The surface we are looking at is a helical face of small ribosomal subunit protein bS20, from a Magnetococcales bacterium. It mixes nonpolar side chains with lysines and other polar groups, and our 92-residue minibinder covers it mainly with its third and fourth helices. Every structure here is computed, and every verdict on binding is a prediction drawn from a modeled interface, with nothing measured.

Here is the target: MATHQQAKKRIRQTARITERNRAARSTMRSSIKALETAIEAGDKDKIGQTFTTAMANLHKAASKGLIKKETASRKISRLSARVKGLSA

And here is the starting binder, our current lead: SEEKEILKEFVEESREAVEKILEKGLSPEKLIKKSKEAVKSIVKEYAKKYEKVKEKLQDLLSLIEKSFDVHASLGIPSSMIEFFDELKKSID

Backbone model:
Amino acid sequence: MATHQQAKKRIRQTARITERNRAARSTMRSSIKALETAIEAGDKDKIGQTFTTAMANLHKAASKGLIKKETASRKISRLSARVKGLSA
Amino acid sequence: SEEKEILKEFVEESREAVEKILEKGLSPEKLIKKSKEAVKSIVKEYAKKYEKVKEKLQDLLSLIEKSFDVHASLGIPSSMIEFFDELKKSID
Repeated sequence: MATHQQAKKRIRQTARITERNRAARSTMRSSIKALETAIEAGDKDKIGQTFTTAMANLHKAASKGLIKKETASRKISRLSARVKGLSA
Repeated sequence: SEEKEILKEFVEESREAVEKILEKGLSPEKLIKKSKEAVKSIVKEYAKKYEKVKEKLQDLLSLIEKSFDVHASLGIPSSMIEFFDELKKSID
């Protein structure tokens, strides 16, 4: 049976995990938006930098279970195709 | 974990192999072909030795191949080294 102190610890731990997950999702979304902005601008160096960051963040989010692996893979494939289409 | 360390070791070995290929001064098409072949060979080696991480290794190979294609299409294949560094960080 959990004590009063154990229940308080669980509440604090849940709050930390919730905020960590929100921050990680925000970081992932921001990196994708930065890549999309670079693509629209046609800035090749920025596209390379932001693609690296977006791919890494999508992979990390999938590893943590914040998004499904299939969702991350589909998004990565679509972003890759958009970048490759600029050079066609 | 032990699986994460195996995956990080794979990424670092792949990074080193690609770095050596980039130093050869080959055409961009040949650099990409040889780099993909080298990473595929390393995936086979790691998947045979560490069968429990085979699916995760295939996932990483897919990311690496897409990144090769993207950086080559932008005319900056040397930027793949930075991708390996970021990929290694993401495994944590």

We begin with S73N/L74I/F83Q/S90H. On the binder's third helix, Ser73 meets target Lys84 and Ser87, while Leu74 rests against target Lys44, Ile47 and Val83. On the fourth, Phe83 covers target Thr52 and Met55, and Ser90 touches target Ala56 and hydrogen-bonds to His59. The prediction is a large step back from the current lead. No reliable binding pose emerges, and we cannot tell which substitution is responsible.

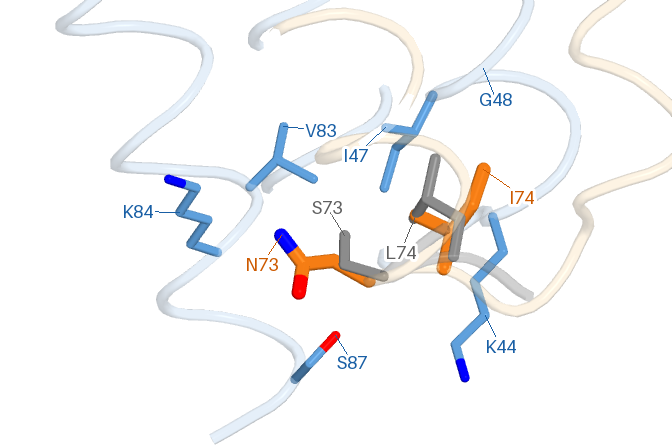
L74I and S73N near target Lys44, Ile47, Val83, Lys84 and Ser87, with old side chains in gray, new ones in orange and target residues in blue. Dashes in these pictures mark polar contacts in a single prediction; a bond that most other predictions lack is treated as absent in the text.

Now take L74Y alone, replacing the leucine that lies against target Lys44, Ile47 and Val83. In the model, this appears to impair binding severely. Again the binder's placement is uncertain, though we might suspect that tyrosine is too bulky for the site.

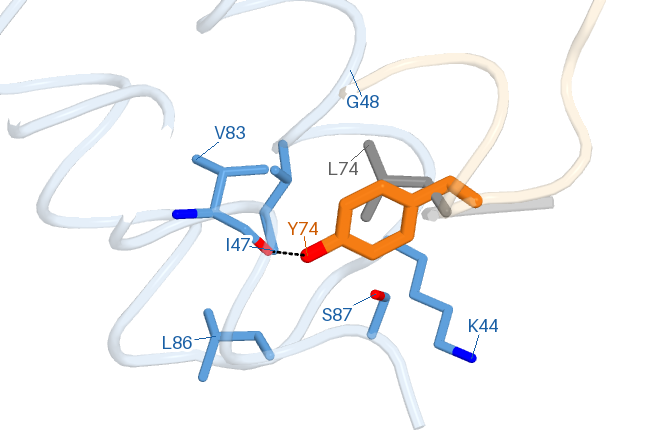
L74Y with target Lys44, Ile47, Val83 and Ser87.

Next comes K66R, at a third-helix lysine that leans on target Ser77. Predicted affinity turns out about the same. The arginine also reaches target Ile76, while binder Leu63 loses touch with that residue. One long, positive side chain seems as good as another here, and we keep the lysine.

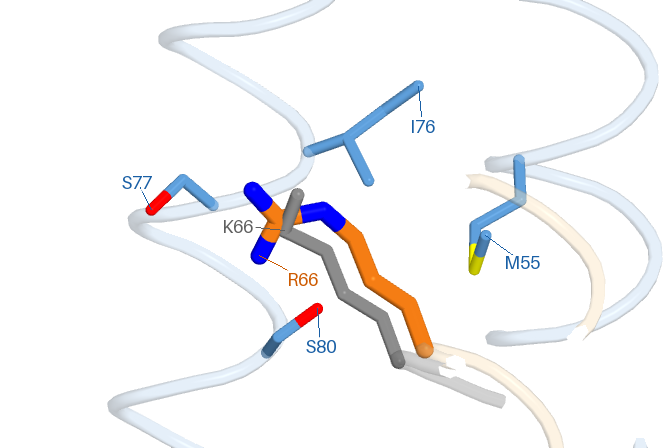
K66R with target Met55, Ile76, Ser77 and Ser80.

K66A shortens that same lysine, beside target Ser77, to a methyl group. This is a predicted improvement, and it becomes the current lead. The alanine only grazes target Ile76 and Ser80, so new packing hardly explains it. Perhaps it helps to remove a flexible, positive side chain facing a lysine-rich target, something arginine would not achieve.

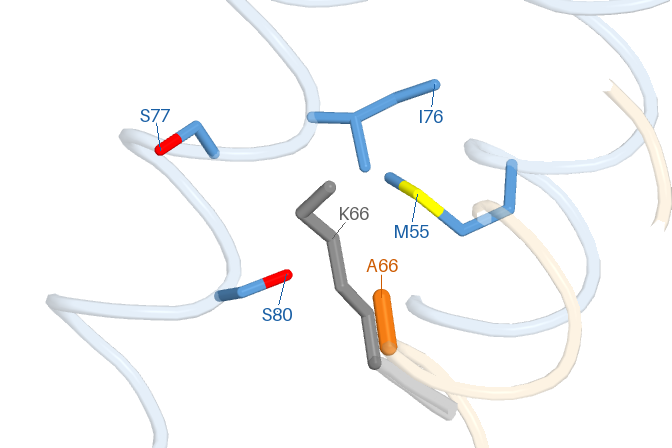
K66A with target Met55, Ile76, Ser77 and Ser80.

With Ala66 in place, we return to L74Y, at the leucine touching target Lys44, Ile47 and Val83. Modeled binding is much weaker. This time we have a pose: the tyrosine keeps those partners, adds target Ser87 and hydrogen-bonds to the backbone of target Val83. But binder Leu63 comes away from target Met55, suggesting that the ring is accommodated at the expense of the fit farther along the helix.

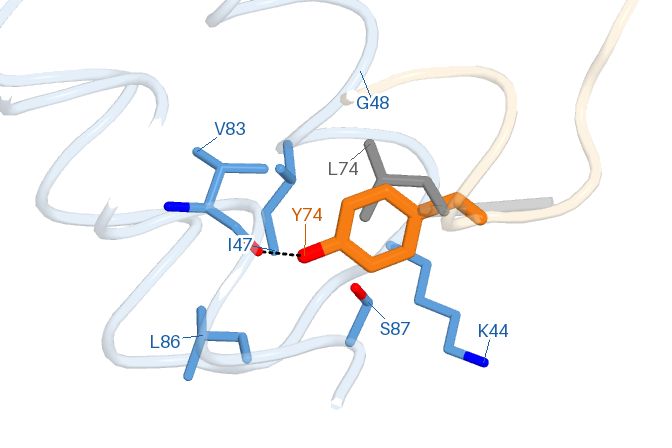
L74Y, on the Ala66 binder, with target Lys44, Ile47, Val83 and Ser87.

V70I enlarges a third-helix valine that sits against target Phe51, Ser80 and Val83. The computed affinity comes out lower. Isoleucine adds target Lys84 and binder Ala66 reaches target Met55, but binder Leu63 loses target Ile76. Valine may already fill this space, so that an extra carbon shifts the helix.

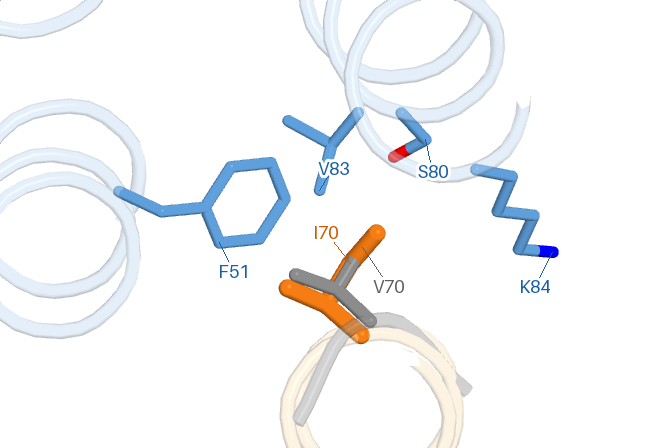
V70I with target Phe51, Ser80, Val83 and Lys84.

Consider E55Q/F83M/E86N/L87W. Binder Glu55, on the third helix, forms a salt bridge with target Lys69. On the fourth, Phe83 lies over target Thr52 and Met55, Glu86 touches target Thr52, and Leu87 brushes target His59. The predicted result falls far below the current lead. There is no trustworthy pose, and the lost charges and reshaped packing cannot be judged separately.

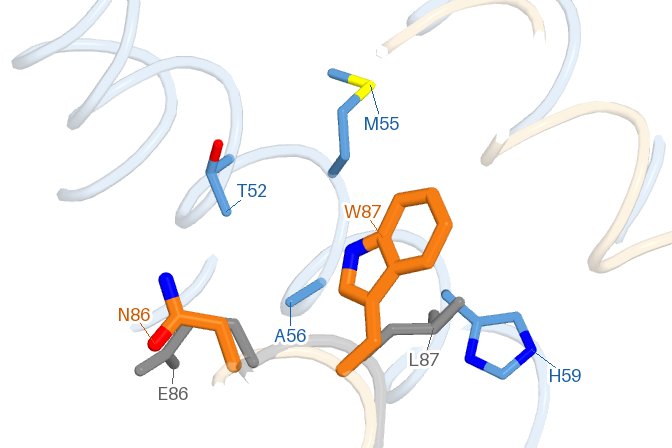
L87W and E86N with target Thr52, Met55, Ala56 and His59.

D59Q neutralizes a third-helix aspartate that also makes a salt bridge with target Lys69. The model suggests that this weakens binding. Glutamine still touches the lysine, but the ionic pair is gone, and binder Leu63 loses target Met55. The likely lesson is that the negative charge matters here, beyond simple contact.

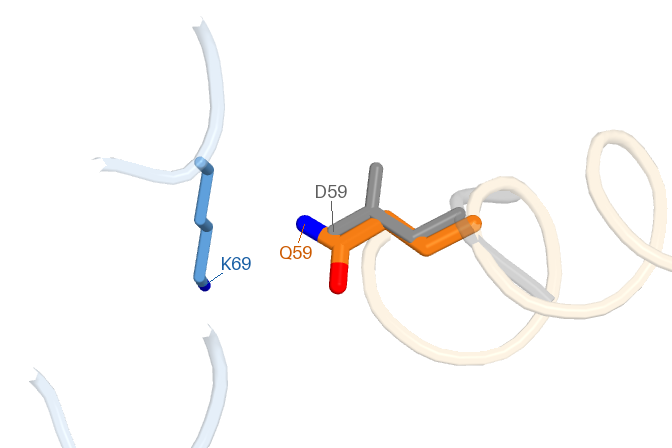
D59Q with target Lys69.

We move to the loop between the two binding helices for I76K. The binder's isoleucine only skims target Lys44, Asp45 and Gly48. Affinity is predicted to rise, and we carry the substitution forward. The lysine forms a salt bridge with target Asp45. That may contribute, though simply removing a branched, nonpolar side chain from the loop could matter too.

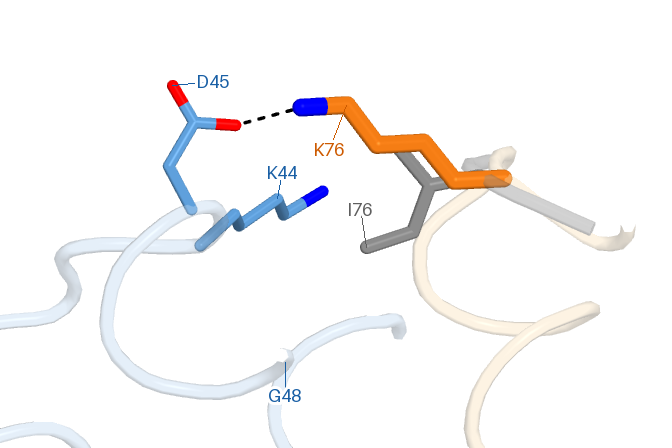
I76K with target Lys44, Asp45 and Gly48.

The next design is D69Y/V70I/S73D/E86M. In the current lead, Asp69 lightly touches target Lys84, and Val70 meets target Phe51, Ser80 and Val83. Binder Ser73 contacts target Lys84 and Ser87, and binder Glu86 contacts target Thr52. We get a large predicted regression, with no dependable pose. V70I was unfavorable alone, but we cannot assign it the whole loss.

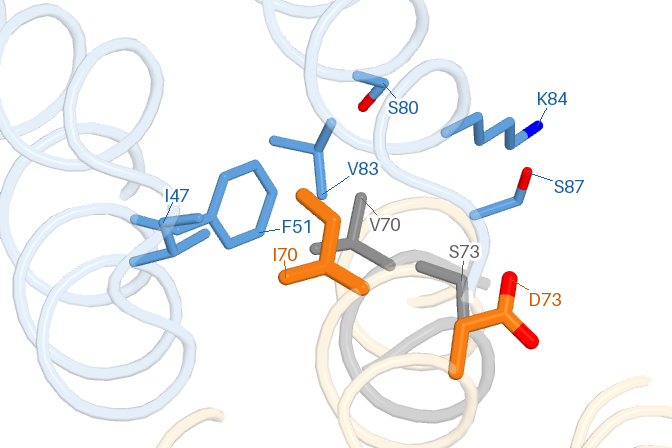
V70I and S73D with target Ile47, Phe51, Ser80, Val83, Lys84 and Ser87.

V70G removes the side chain that rests on target Phe51, Ser80 and Val83. In the model, binding suffers badly. Glycine scarcely reaches those residues. Binder Ala66 gains a backbone hydrogen bond to target Ser80 and binder Ser67 meets target Met55, but binder Ser90 loses target Ala56 and His59. Glycine probably leaves a hollow and loosens the helix, so valine beats both a larger and a smaller residue.

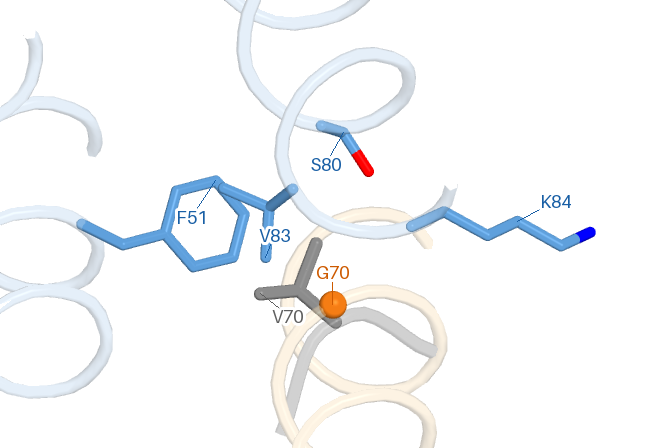
V70G with target Phe51, Ser80, Val83 and Lys84.

L63Y puts a ring where a third-helix leucine contacts target Met55, His59 and Ile76. Predicted affinity is essentially unchanged. Tyrosine keeps these partners and adds target Leu58, while binder Ser73 loses its backbone hydrogen bond to target Ser87. There seems to be room for the ring, but no net benefit, and the current lead stands.

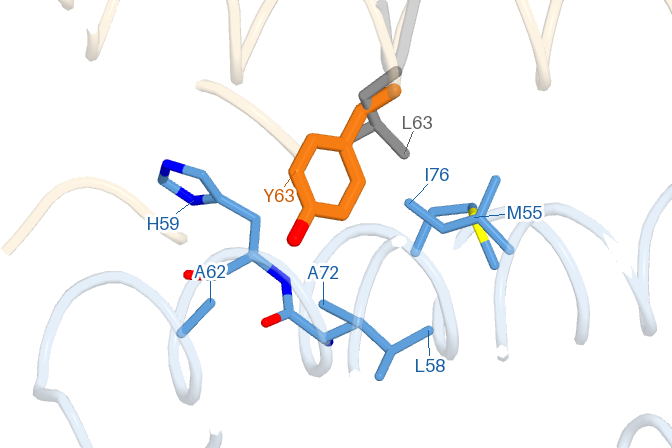
L63Y with target Met55, Leu58, His59 and Ile76.

One turn back along that helix, L60F replaces a leucine resting on target His59. This is computed to be worse than the current lead. Phenylalanine still meets the histidine, but binder Ser90 no longer hydrogen-bonds to it. The larger ring may disturb the arrangement around that shared partner.

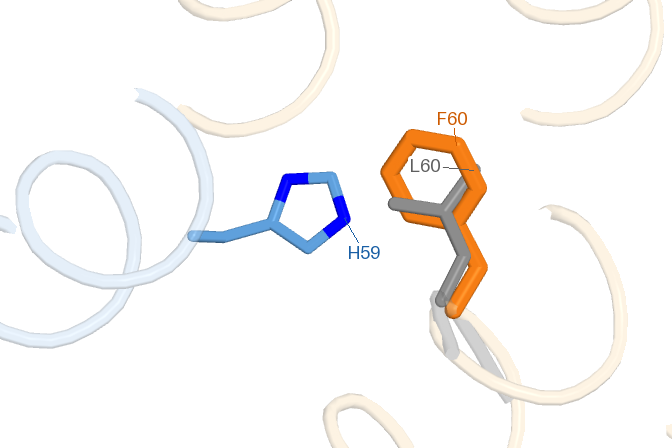
L60F with target His59.

Now we have L63Y/H71F/S73A/E86A. Binder Leu63 contacts target Met55, His59 and Ile76, and binder His71 touches target Gly48 and hydrogen-bonds to Thr52. Binder Ser73 meets target Lys84 and Ser87, and binder Glu86 lies against target Thr52. The combination appears to enhance modeled binding, and it becomes the current lead.

Tyr63 adds target Leu58 and a hydrogen bond to the backbone of target His59. Phe71 trades its predecessor's hydrogen bond for contact with target Phe51. Ala73 retains target Lys84, Ala86 only brushes target Thr52 and Ala56, and binder Lys76 settles against target Asp45. Better nonpolar packing is a plausible reason, but L63Y alone was neutral and the others were not tested singly, so the credit belongs to the set.

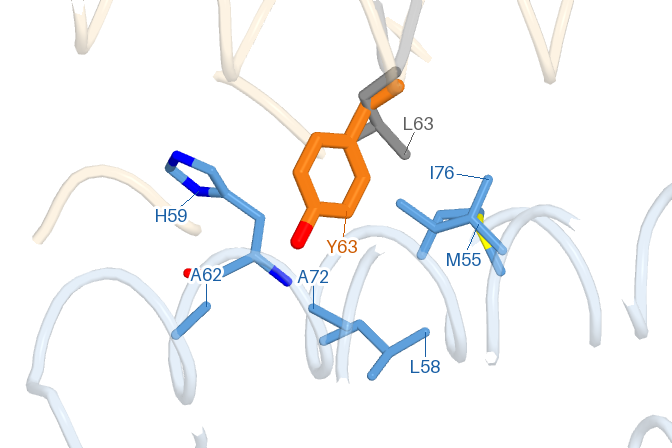
L63Y, from the combined design, with target Met55, Leu58, His59 and Ile76.

D69E lengthens a third-helix aspartate that now forms a salt bridge with target Lys84. The predicted affinity stays about level. Glutamate keeps the bridge and adds some packing on the lysine, while binder Lys76 also touches target Lys44. Either acid apparently reaches this flexible partner, and we retain aspartate.

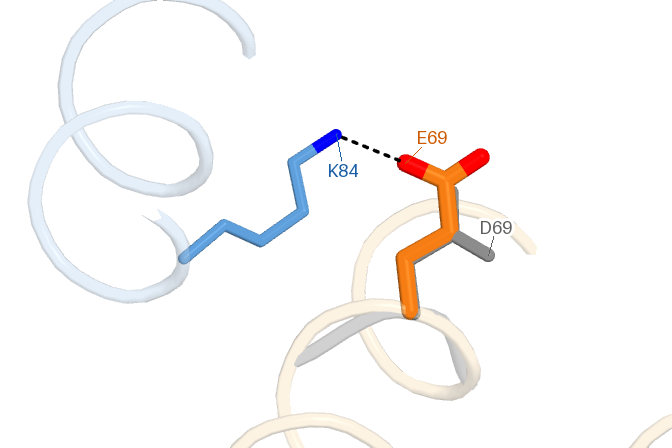
D69E with target Lys84.

E82D shortens a fourth-helix glutamate that hardly touches target Thr52. The model puts it on a par with the current lead, which we keep. Aspartate is just as marginal a contact, as we might expect when the charge is preserved at the fringe of an interface.

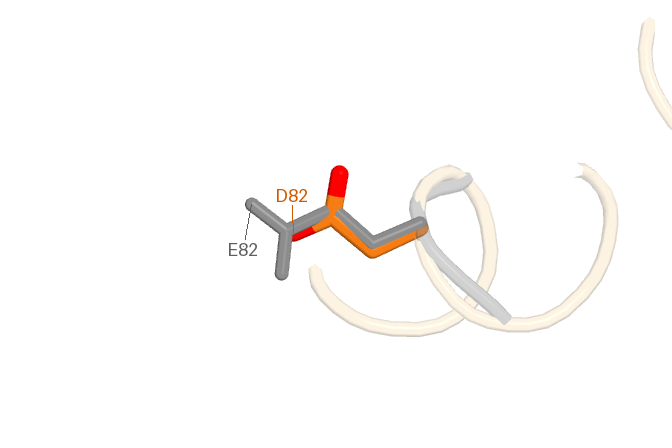
E82D, with no target residue close enough to be drawn.

S90V replaces the fourth-helix serine that touches target Ala56 and hydrogen-bonds to His59. Modeled binding is sharply impaired. Valine contacts target Ala56 and Lys60, but has no hydroxyl to offer the histidine. Binder Tyr63 also loses its hydrogen bond, and binder Phe71 leaves target Gly48. A small, polar side chain here may help seat the wider interface.

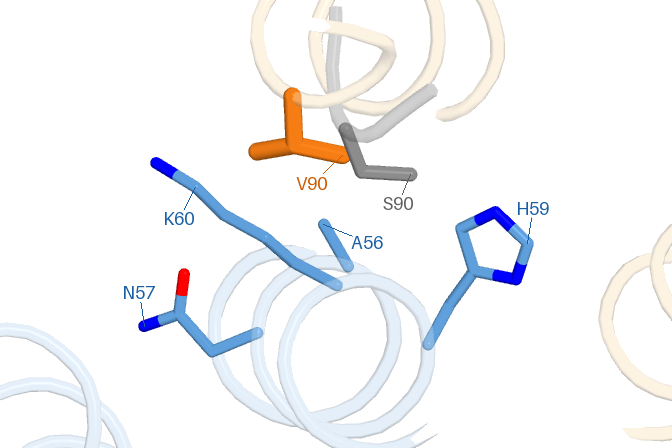
S90V with target Ala56, Asn57, His59 and Lys60.

K76M takes the charge off the loop lysine paired with target Asp45. Predicted affinity turns out much the same, so lysine stays. Methionine makes only glancing contact with target Lys44, Asp45 and Gly48. The salt bridge therefore seems dispensable in this background, and the earlier gain may owe something to replacing isoleucine with a flexible, unbranched side chain.

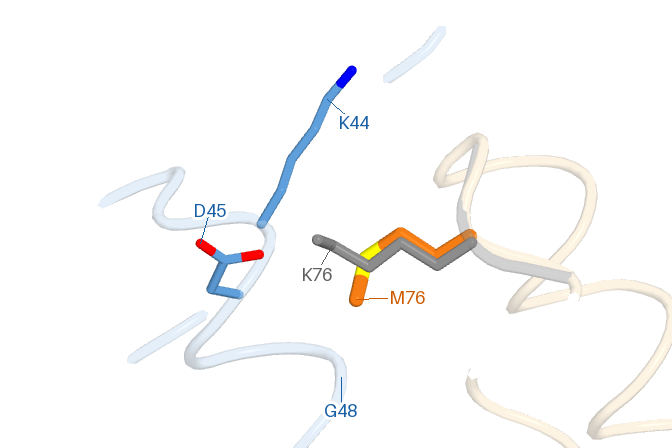
K76M with target Lys44, Asp45 and Gly48.

Our best design overall carries L63Y/K66A/H71F/S73A/I76K/E86A. It has a confidently modeled interface and is predicted to bind far better than the starting binder.

Here is its sequence: SEEKEILKEFVEESREAVEKILEKGLSPEKLIKKSKEAVKSIVKEYAKKYEKVKEKLQDLLSYIEASFDVFAALGKPSSMIEFFDALKKSID

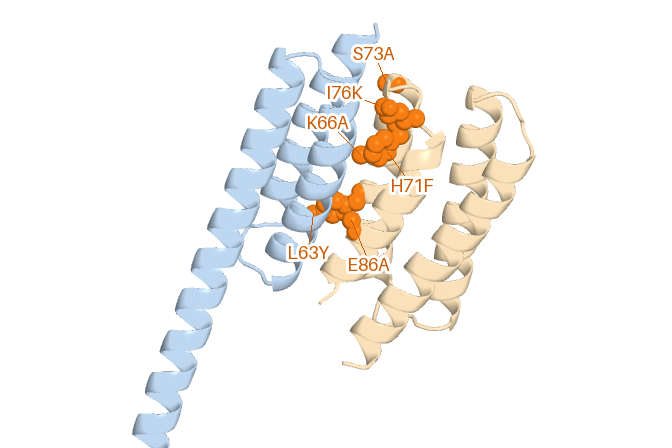
The whole final complex, with the target in pale blue, the binder in pale orange and the side chains that differ from the start as orange spheres.

So what does this target want? The predictions favor closely fitted nonpolar side chains along the binder's third helix: valine at 70 against target Phe51, Ser80 and Val83, and leucine at 74 against target Ile47 and Val83. Binder position 63 accepts leucine or tyrosine, and the tyrosine does best in company with Phe71, Ala73 and Ala86. Binder Phe83 covers target Thr52 and Met55, although its contribution was never isolated.

Around that core, the predictions favor Leu60 and Ser90 on the binder to flank target His59, and an acid at binder position 59 for target Lys69, which binder Glu55 also reaches. Either acid serves at binder position 69, opposite target Lys84. Alanine is preferred to a long, positive side chain at binder position 66, and the loop takes lysine or methionine at 76.

On the binder, the models warn against extra bulk at 60, 70 or 74, glycine at 70, a neutral amide at 59, and valine in place of the serine at 90. An added contact is worth little if it unsettles the fit elsewhere.